# Reading a minibinder interface on a bacterial Rieske domain-containing protein

The surface that the binder covers on this bacterial Rieske domain-containing protein is made mostly of loops. It offers aromatic rings to lean against, backbone groups to hydrogen-bond with, and acidic side chains to pair with.

Target sequence: MLTCPQHGWSEFRLENTSRYSLSYLDDIAFEWLEQAIHGLENLYPFCVKGNLEPDRFLCVVSHWHCHIIIENDDRCPLDKDEIIHEFSDTNMLDFCRYLYEDISKNINEWASFVSYNNENTEVKFQELTNLLEKLRLLIISKEEYFGKGRGFT

Starting binder, a helical design of 85 residues: SKKAKEFKKLEKKFDKLAKEIEKEIKAVAKKKPGPQGIKLVLIFLSRLAHHKEQMKKAGGKPKRAKRVVNSAERVLADVKKAKAQ

In silico complex, binder last:
């Protein structure tokens, strides 16, 4: 879903979707983990944000699908025909599993992703570890709820 | 054409970005960059390359950001020199 960060970029892709290059202008590991934790804890759709430079990336993660929205301005798109919509059958639980796995694999690279805002990598590493553990426990606790959906367990 | 309109829009955004990046590279140089400064310069070069590639995909010839690239390469060389000491 998210590749290892390189020079301020990570590539985002869900199965059978386009690829999107997400810039370091958003600290996506921390922001996405916080949104995922809140959404999964409450069983409520959440939204994750990224920056494509110059366009805004949004992904609305609902129970049974994801909705990717690309807007040509990070404030106020002026032309609705420039808004791109893409859908994936990836459910909320699987999105959270992918997020957990991809951040865990490259935790050091993610902890230093936004170098211009925070130079305390050891503190960010510990914070990221704590968020990952919280998400992991939520994934386990919510598995039965999603097991009755589209046949995913 | 639609491609020409898209290229001109991207070119405008590139010009603004290149000016902002040049200011940031100069700030890095003034603070005597360590490993963090090298990382920032590499990120800025990667951003310029990304925006040039978007302009290419729009069907035109992207602008050269020679002044900004030369400034970035000079900072990288100076930092590499300092680390070799």
């Amino acid at each position: 879903m998210l590749t290892c960060p390189q020079h301020g970029w990570s590539e985002f892709r869900l199965e059978n979707t386009s690829r999107y290059s997400l810039s370091y202008l958003d600290d996506i590991a921390f922001e996405w983990l916080e949104q995922a934790i809140h959404g999964l804890e409450n069983l409520y759709p959440f939204c994750v944000k990224g920056n494509l430079e110059p366009d805004r990336f949004l992904c609305v993660v609902s129970h049974w699908h994801c909705h990717i929205i690309i807007e040509n301005d990070d404030r106020c798109p002026l032309d609705k025909d420039e808004i791109i919509h893409e859908f994936s059958d990836t459910n909320m639980l699987d999105f959270c599993r992918y997020l957990y796995e991809d951040i865990s694999k490259n935790i050091n690279e993610w902890a230093s992703f936004v170098s211009y805002n925070n130079e305390n990598t050891e503190v960010k590493f510990q914070e990221l570890t704590n968020l990952l553990e919280k998400l992991r426990l939520l994934i386990i606790s919510k598995e039965e709820y999603f097991g009755k959906g589209r046949g995913f367990t | 054409s639609k491609k020409a309109k898209e290229f001109k829009k991207l070119e405008k955004k590139f010009d603004k970005l290149a000016k902002e990046i040049e200011k940031e590279i100069k700030a890095v140089a003034k603070k005597k960059p360590g490993p963090q400064g090298i990382k920032l310069v590499l990120i800025f070069l990667s951003r310029l390359a990304h925006h040039k590639e978007q302009m290419k995909k729009a069907g035109g010839k992207p602008k050269r950001a020679k002044r900004v690239v030369n400034s970035a390469e000079r900072v990288l060389a100076d930092v590499k020199k300092a680390k070799a000491q």

Nothing here is measured: every structure and every effect on binding is a computational prediction.

At the start, the binder's second helix lies across target His7, Trp9, Tyr24 and Glu53. Each variant makes several substitutions in the incumbent, the best binder so far, so an outcome belongs to the whole set.

## 1. K9Y/S46F/R47W/H50V

For K9Y/S46F/R47W/H50V, the prediction is weakened binding relative to the incumbent, here the starting design. In the binder's second helix, Ser46 hydrogen-bonds to target Trp9, while Arg47 rests on target Tyr24 and forms a salt bridge with Glu53. Binder His50 lies against Trp9 and hydrogen-bonds to the target backbone at Leu52 and Glu53. Binder Lys9, in helix 1, only grazes target Asn72.

The variant has no reliable pose, so its contacts are unknown. Plausibly, hydrophobic replacements leave the target's polar groups without partners.

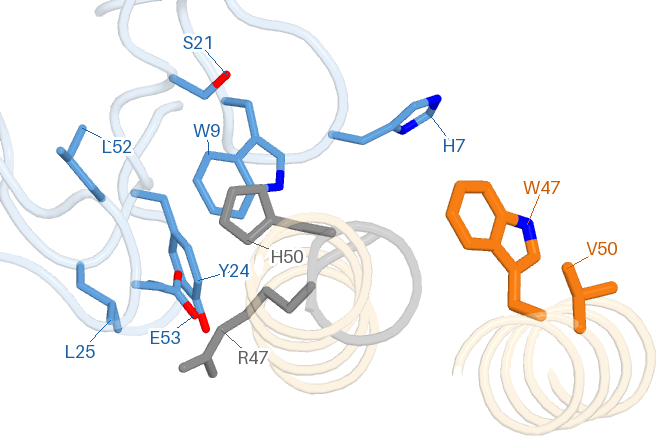
R47W/H50V laid onto the incumbent's pose near target Trp9, Tyr24 and Glu53, with old side chains gray, new ones orange and target residues blue. Here and below, any dashes link polar atoms that lie close in one sampled model; the description keeps to bonds found in a majority of the models.

## 2. L40Y/R47K/H50W/Q54R

Relative to the incumbent, L40Y/R47K/H50W/Q54R is predicted to bind worse. All these substitutions lie in helix 2, where binder Leu40 meets target Tyr116 and binder Gln54 brushes target Glu53. No dependable pose emerges. Lysine keeps the charge of Arg47 but lacks its flat guanidinium group, and tryptophan is much larger than His50, so shape may matter alongside charge.

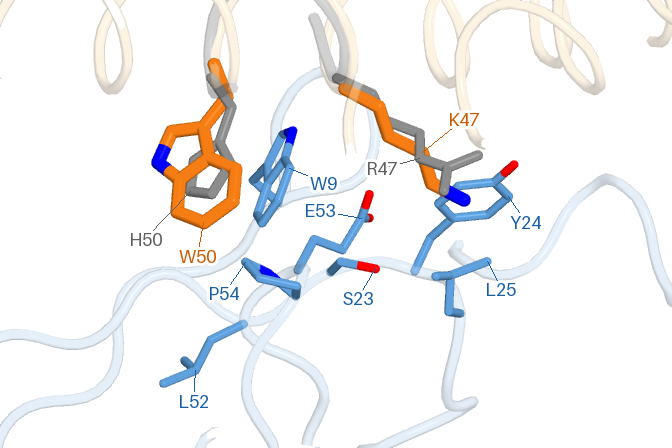
H50W/R47K laid onto the incumbent's pose, beside target Trp9, Tyr24 and Glu53.

## 3. Q36R/H50I/Q54M

After Q36R/H50I/Q54M, the binder is expected to hold the target more loosely than the incumbent does. Binder Gln36 and Gln54 only skim target Tyr116 and Glu53, respectively. Although the new placement is uncertain, the likelier cost is at binder position 50, since an isoleucine side chain cannot hydrogen-bond to the target backbone.

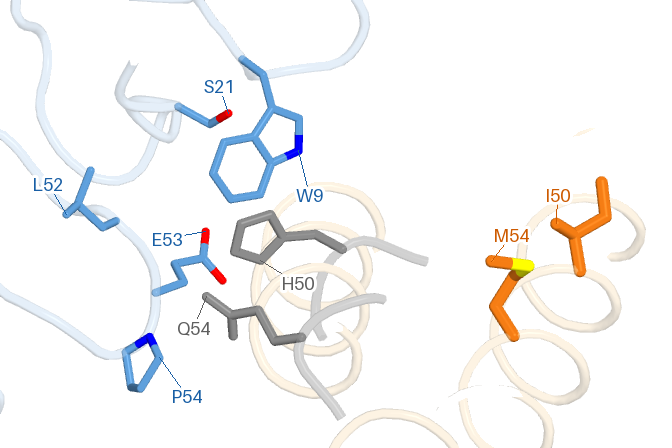
H50I/Q54M superimposed on the incumbent's pose, with target Trp9, Leu52 and Glu53.

## 4. L17N/I43A/H50Y

With L17N/I43A/H50Y in place, the binder is predicted to underperform the incumbent. Binder Ile43 nestles against target His7, Gly8 and Tyr24, whereas Leu17, in the binder's first helix, scarcely reaches Glu53. With no trustworthy pose, we can only infer that alanine leaves the isoleucine's space unfilled and that tyrosine places its polar group differently from His50.

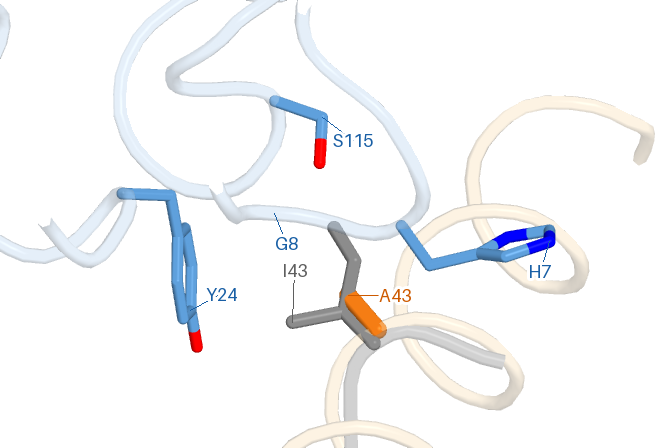
I43A laid onto the incumbent's pose, among target His7, Gly8 and Tyr24.

## 5. L40M/I43E/R47F/H50F

With L40M/I43E/R47F/H50F in place, computed binding is weaker than for the incumbent. No clear pose results. Methionine keeps binder position 40 hydrophobic, but glutamate brings charge to the packing site of Ile43. The phenylalanines might seem suited to an aromatic surface, yet neither can reproduce the polar contacts of binder Arg47 and His50 with target Glu53.

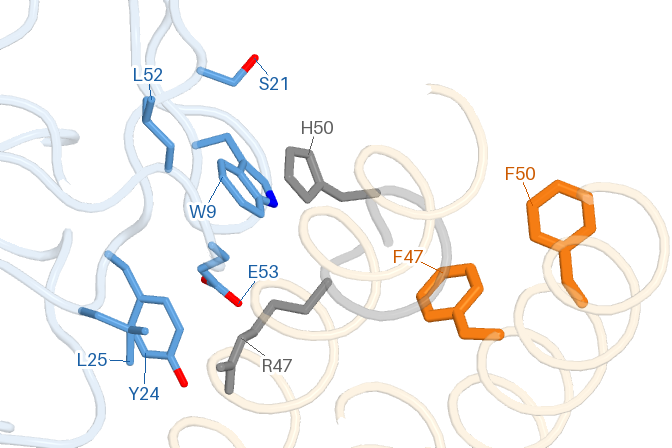
H50F/R47F overlaid on the incumbent's pose, near target Trp9, Tyr24 and Glu53.

## 6. A4E/K13E/H51Q

With A4E/K13E/H51Q in place, predicted binding falls. In the incumbent, binder Ala4 has no lasting target contact, Lys13 leans on target Pro54, and His51 both touches and hydrogen-bonds to target Glu53. The variant's contacts are unresolved. Added negative charge near Glu53 could be unfavorable, as could the loss of the histidine ring.

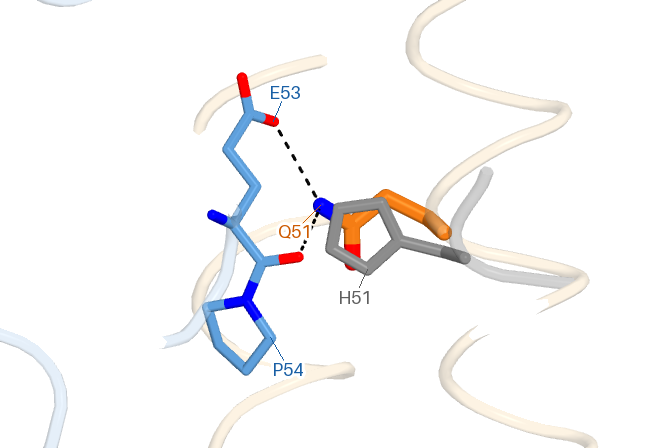
H51Q beside target Glu53 and Pro54.

## 7. I43F/H51I/A77K

The computed verdict on I43F/H51I/A77K is weakened binding relative to the incumbent. Binder Ala77, in helix 3, has no steady partner on the target, which directs attention to helix 2. Phenylalanine may fit poorly where Ile43 meets target His7 and Tyr24, and isoleucine cannot make the hydrogen bond of His51. No reliable pose is available to test either idea.

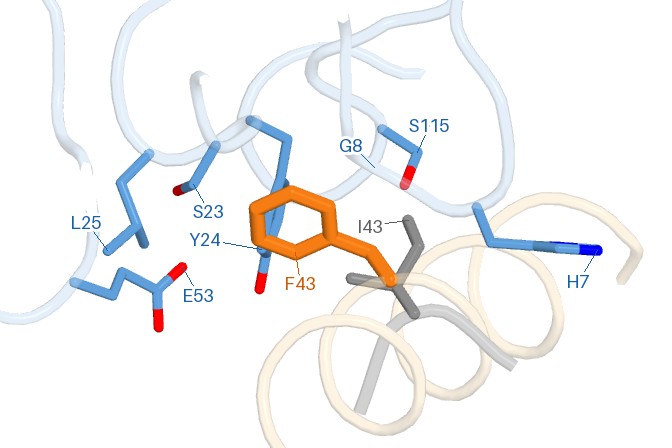
I43F laid onto the incumbent's pose, with target His7, Gly8 and Tyr24.

## 8. I43N/A49P/H51I

Relative to the incumbent, I43N/A49P/H51I is expected to bind worse. Its position on the target is unsettled. Asparagine makes the binder's contact site for target Tyr24 polar, while H51I removes a polar partner of target Glu53. Binder Ala49 has no persistent contact, but proline there could distort the helix that carries the interface.

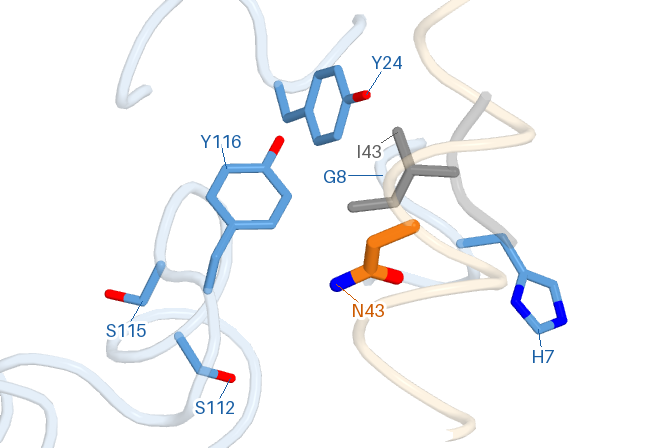
I43N near target His7, Gly8 and Tyr24.

## 9. I43F/S46W/R47L

After I43F/S46W/R47L, the modelled grip on the target is looser than the incumbent's. The binder retains His50 and His51 yet finds no convincing pose. Large rings replacing Ile43 and Ser46 may crowd target His7 and Trp9, and leucine cannot replace the salt bridge from Arg47 to target Glu53.

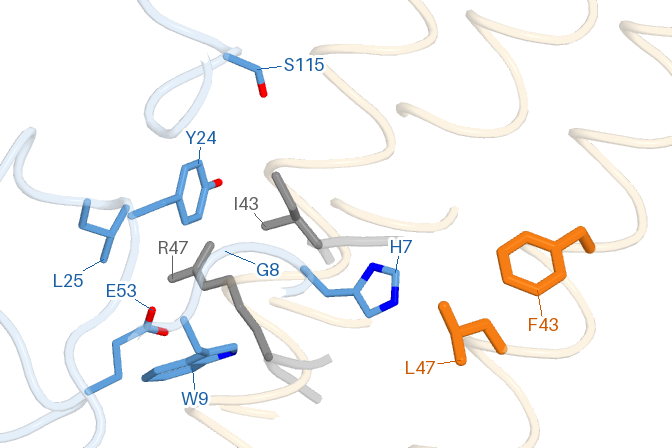
I43F/R47L superimposed on the incumbent's pose, by target His7, Tyr24 and Glu53.

## 10. K13M/K39S/L40Q/I43H

With K13M/K39S/L40Q/I43H in place, the binder underperforms the incumbent in the prediction. Binder Lys13 had rested on target Pro54, and Lys39 only brushed target Ser112. The new contacts cannot be assigned. Making binder Leu40 and Ile43 polar may spoil their hydrophobic fit against target Tyr116 and Tyr24.

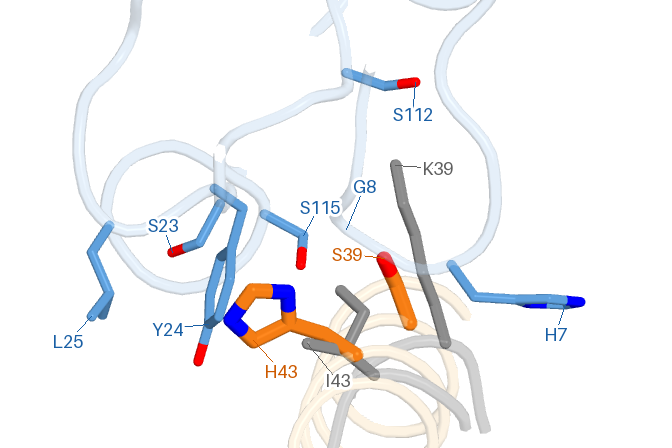
I43H/K39S laid onto the incumbent's pose, near target His7, Tyr24 and Ser112.

## 11. K13Y/L42N/H50K

With K13Y/L42N/H50K in place, predicted binding is about the same as for the incumbent. Binder Tyr13 keeps the contact with target Pro54 and adds packing and a hydrogen bond to Glu53. Binder Asn42 meets target His7, as leucine did. Binder Lys50 stays against target Trp9 but trades the backbone hydrogen bonds for one to target Ser21. Elsewhere, binder Lys5 gains a salt bridge with target Glu82.

Gains may be offsetting losses, and His50 is evidently replaceable in this setting. The starting design remains the incumbent.

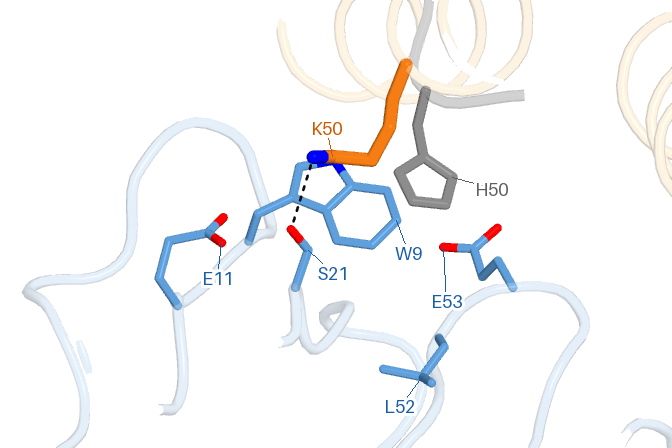
H50K with target Trp9, Ser21, Leu52 and Glu53.

## 12. L40F/R47W/H50L

With L40F/R47W/H50L in place, computed binding drops. No secure pose shows whether binder Phe40 still meets target Tyr116. Leucine at binder position 50, unlike histidine or lysine, offers no side-chain hydrogen bond, and Trp47 has no charge to pair with target Glu53. Either could contribute.

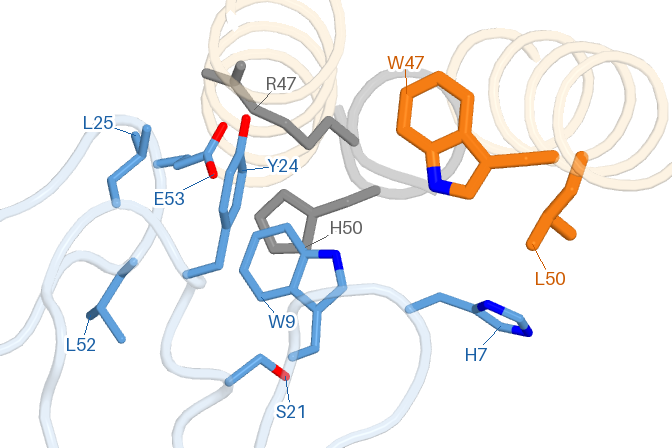
R47W/H50L overlaid on the incumbent's pose, beside target Trp9, Tyr24 and Glu53.

## 13. K9D/L42S/R47N

For K9D/L42S/R47N, the prediction is weakened binding relative to the incumbent. The pose is indeterminate. Binder Lys9 is peripheral, and Leu42, beside target His7, accepted a polar replacement in variant 11. Suspicion therefore falls on the short, neutral asparagine replacing Arg47, which cannot form the salt bridge to target Glu53.

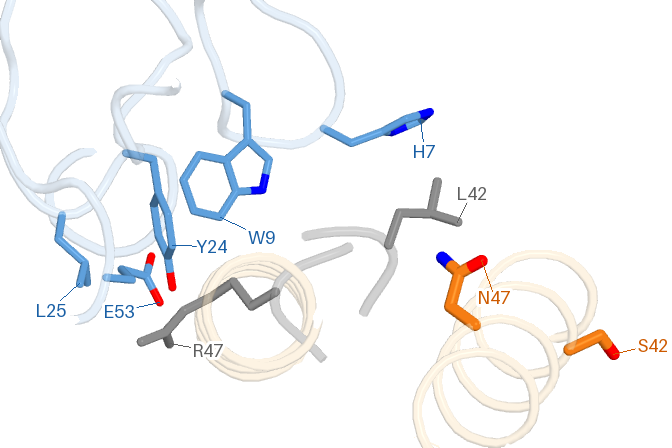
R47N/L42S laid onto the incumbent's pose, with target His7, Tyr24 and Glu53.

## 14. K39L/S46Q/Q54V

Relative to the incumbent, K39L/S46Q/Q54V is predicted to bind far better, and it becomes the new incumbent. The local changes are modest. Binder position 39 now grazes target His7 instead of Ser112. Binder Gln46 lies against His7, giving up serine's hydrogen bond to target Trp9, and Val54 lightly touches target Pro54 as well as Glu53.

The whole binder shifts, however. In its third helix, Arg64 gains a salt bridge with target Asp55 and Arg67 settles on Pro54, while binder His50 adds packing against Glu53. Binder Lys13 leaves Pro54, and His51 loses its hydrogen bond to Glu53. Recruiting helix 3 plausibly explains the gain, though no single substitution can be credited.

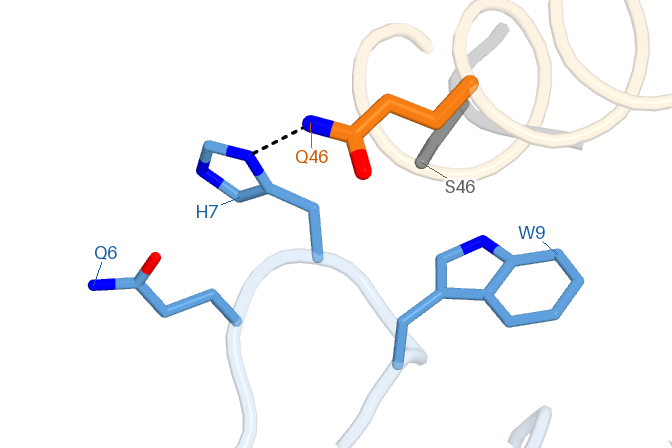
S46Q beside target Gln6, His7 and Trp9.

## 15. Q46V/R47F/H50L

After Q46V/R47F/H50L, the binder is expected to hold on far more loosely than the new incumbent does. In that incumbent, binder Arg47 lies against target Tyr24 and Leu25, hydrogen-bonds to Tyr24 and pairs with Glu53. Binder His50 still bonds to the target backbone, and Gln46 meets target His7. The variant has no credible pose, probably because nonpolar side chains cannot sustain this polar network.

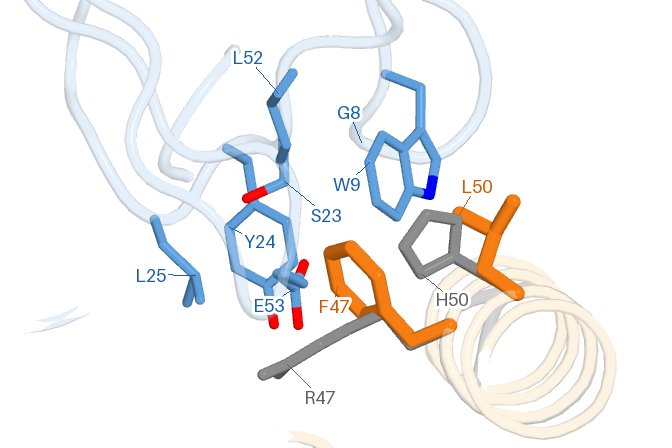
R47F/H50L superimposed on the incumbent's pose, near target Trp9, Tyr24, Leu25 and Glu53.

## 16. R64W/K66E/R67K

With R64W/K66E/R67K in place, the binder is predicted to underperform the incumbent by a wide margin. The pose shifts. Binder Trp64 rests on target Arg75, replacing arginine's salt bridge to Asp55, and Glu66 loses lysine's contact with target Cys76. Binder Arg67 had reached target Pro54, Asn72, Cys76 and Leu78 and paired with Glu82; lysine there meets only target Asp74. This suggests that the arginines of helix 3 help position the binder on these acidic surroundings.

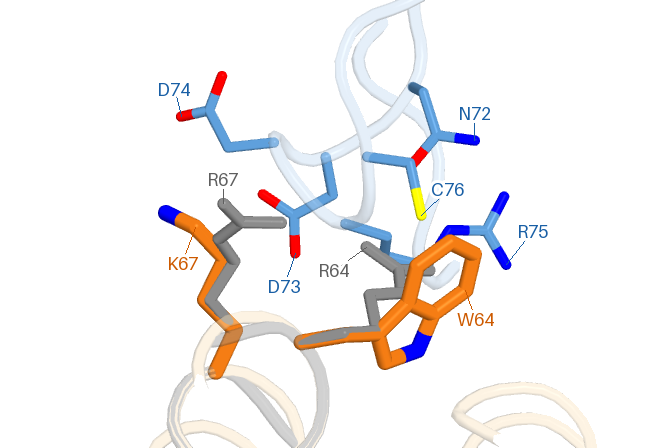
R67K/R64W, with the old binder laid onto the new pose, near target Asn72, Asp74, Arg75 and Cys76.

## 17. R47G/K66I/N70F/K81R

With R47G/K66I/N70F/K81R in place, modelled binding is far weaker than for the incumbent. In helix 3, binder Ile66 keeps the contact with target Cys76, while Phe70 and Arg81 lose only faint contacts with target Cys76 and Tyr116. Binder Gly47 merely skims target Trp9, abandoning Tyr24, Leu25 and Glu53. That is the likeliest cause, and glycine may also destabilize the helix.

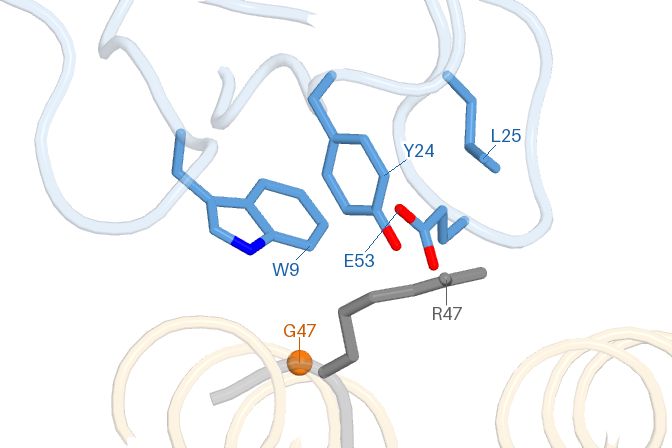
R47G with target Trp9, Tyr24, Leu25 and Glu53.

## 18. K32H/Q36K/L39K/Q46S

With K32H/Q36K/L39K/Q46S in place, predicted binding rises, and this variant becomes the incumbent. Binder position 32, in a loop, has no stable contact before or after. Binder Lys36 exchanges glutamine's packing on target Asn118 for glancing contacts with Tyr116 and Asn117.

The other substitutions restore starting residues. Binder Ser46 regains its hydrogen bond to target Trp9. Binder Lys39, where leucine hardly reached target His7, now hydrogen-bonds to target Asn118 and the backbone of Ser112 and Ser115. These bonds may explain the gain. The same lysine did little at the start, so its value seems to depend on the pose.

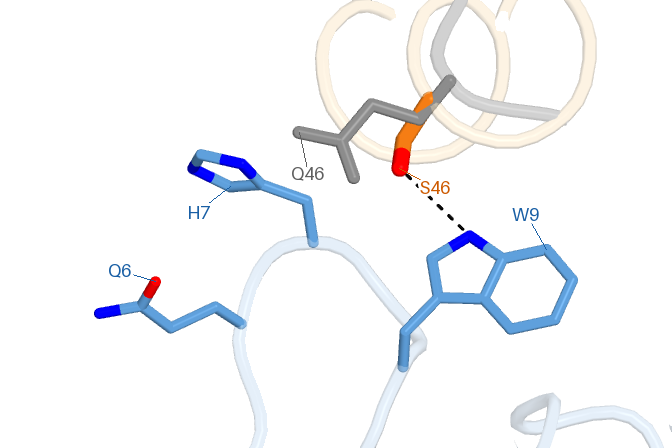
Q46S beside target Gln6, His7 and Trp9.

## 19. S46A/H51N/V54Q

The computed verdict on S46A/H51N/V54Q is weakened binding relative to the incumbent. Binder Ala46 lacks the hydroxyl that bonded to target Trp9, and Asn51 only grazes target Glu53, where histidine packed. Binder Gln54 touches Glu53 and Pro54 as lightly as valine did. Elsewhere, binder Arg47 trades packing on Trp9 for packing on Glu53, and Arg64 gains contact with target Pro54. The losses at positions 46 and 51 offer a reasonable explanation, although an indirect effect of V54Q is possible.

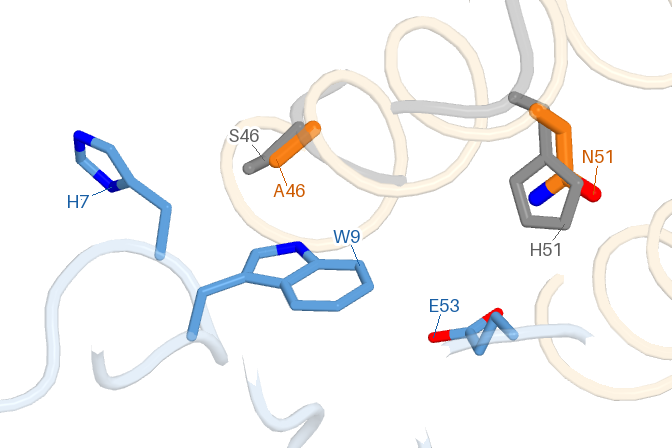
S46A/H51N with target His7, Trp9 and Glu53.

## What this target wants from a binder

The best design is variant 18, predicted to bind far better than the start. Its net substitutions are K32H/Q36K/Q54V.

Final sequence: SKKAKEFKKLEKKFDKLAKEIEKEIKAVAKKHPGPKGIKLVLIFLSRLAHHKEVMKKAGGKPKRAKRVVNSAERVLADVKKAKAQ

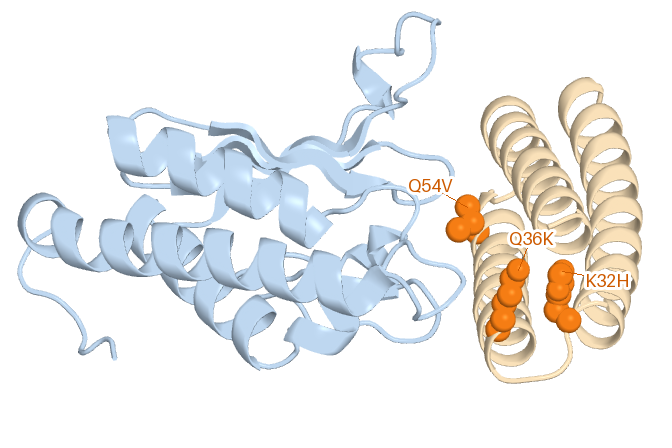
The whole final complex, with the target pale blue, the binder pale orange and side chains that differ from the start as orange spheres.

None of the changed residues makes a substantial target contact, so their own contacts do not explain the improvement. Val54 is shared by both improved designs and may favor the shifted pose, but it is never tested alone.

The predictions favor a polar center on binder helix 2. Arg47 pairs with target Glu53, hydrogen-bonds to Tyr24 and lies against Trp9, Tyr24 and Leu25; every variant replacing it is predicted to bind worse. Binder position 50 seems to need a suitably shaped hydrogen-bonding side chain, with histidine reaching the target backbone and lysine tolerated in one combination. Binder His51 supplies a ring against Glu53. At binder position 46, serine bonds to target Trp9, and glutamine is also accommodated.

Around this center, the predictions favor hydrophobic packing: binder Ile43 on target His7 and Tyr24, binder Leu42 on His7, and binder Leu40 and Phe44 on target Tyr116. At the edges they favor long, basic side chains, with binder Lys39 bonding to the target's Ser112 to Asn118 stretch and binder Arg64 pairing with target Asp55. Binder Arg67 and Ser71 cover target Pro54, and Arg74 reaches target Leu25.

Because substitutions come in groups, the warnings are inferences. The predictions disfavor hydrophobic replacements at binder positions 46, 47, 50 and 51, a small, polar or aromatic residue at 43, proline or glycine within helix 2, and the loss of the interface arginines at 64 and 67.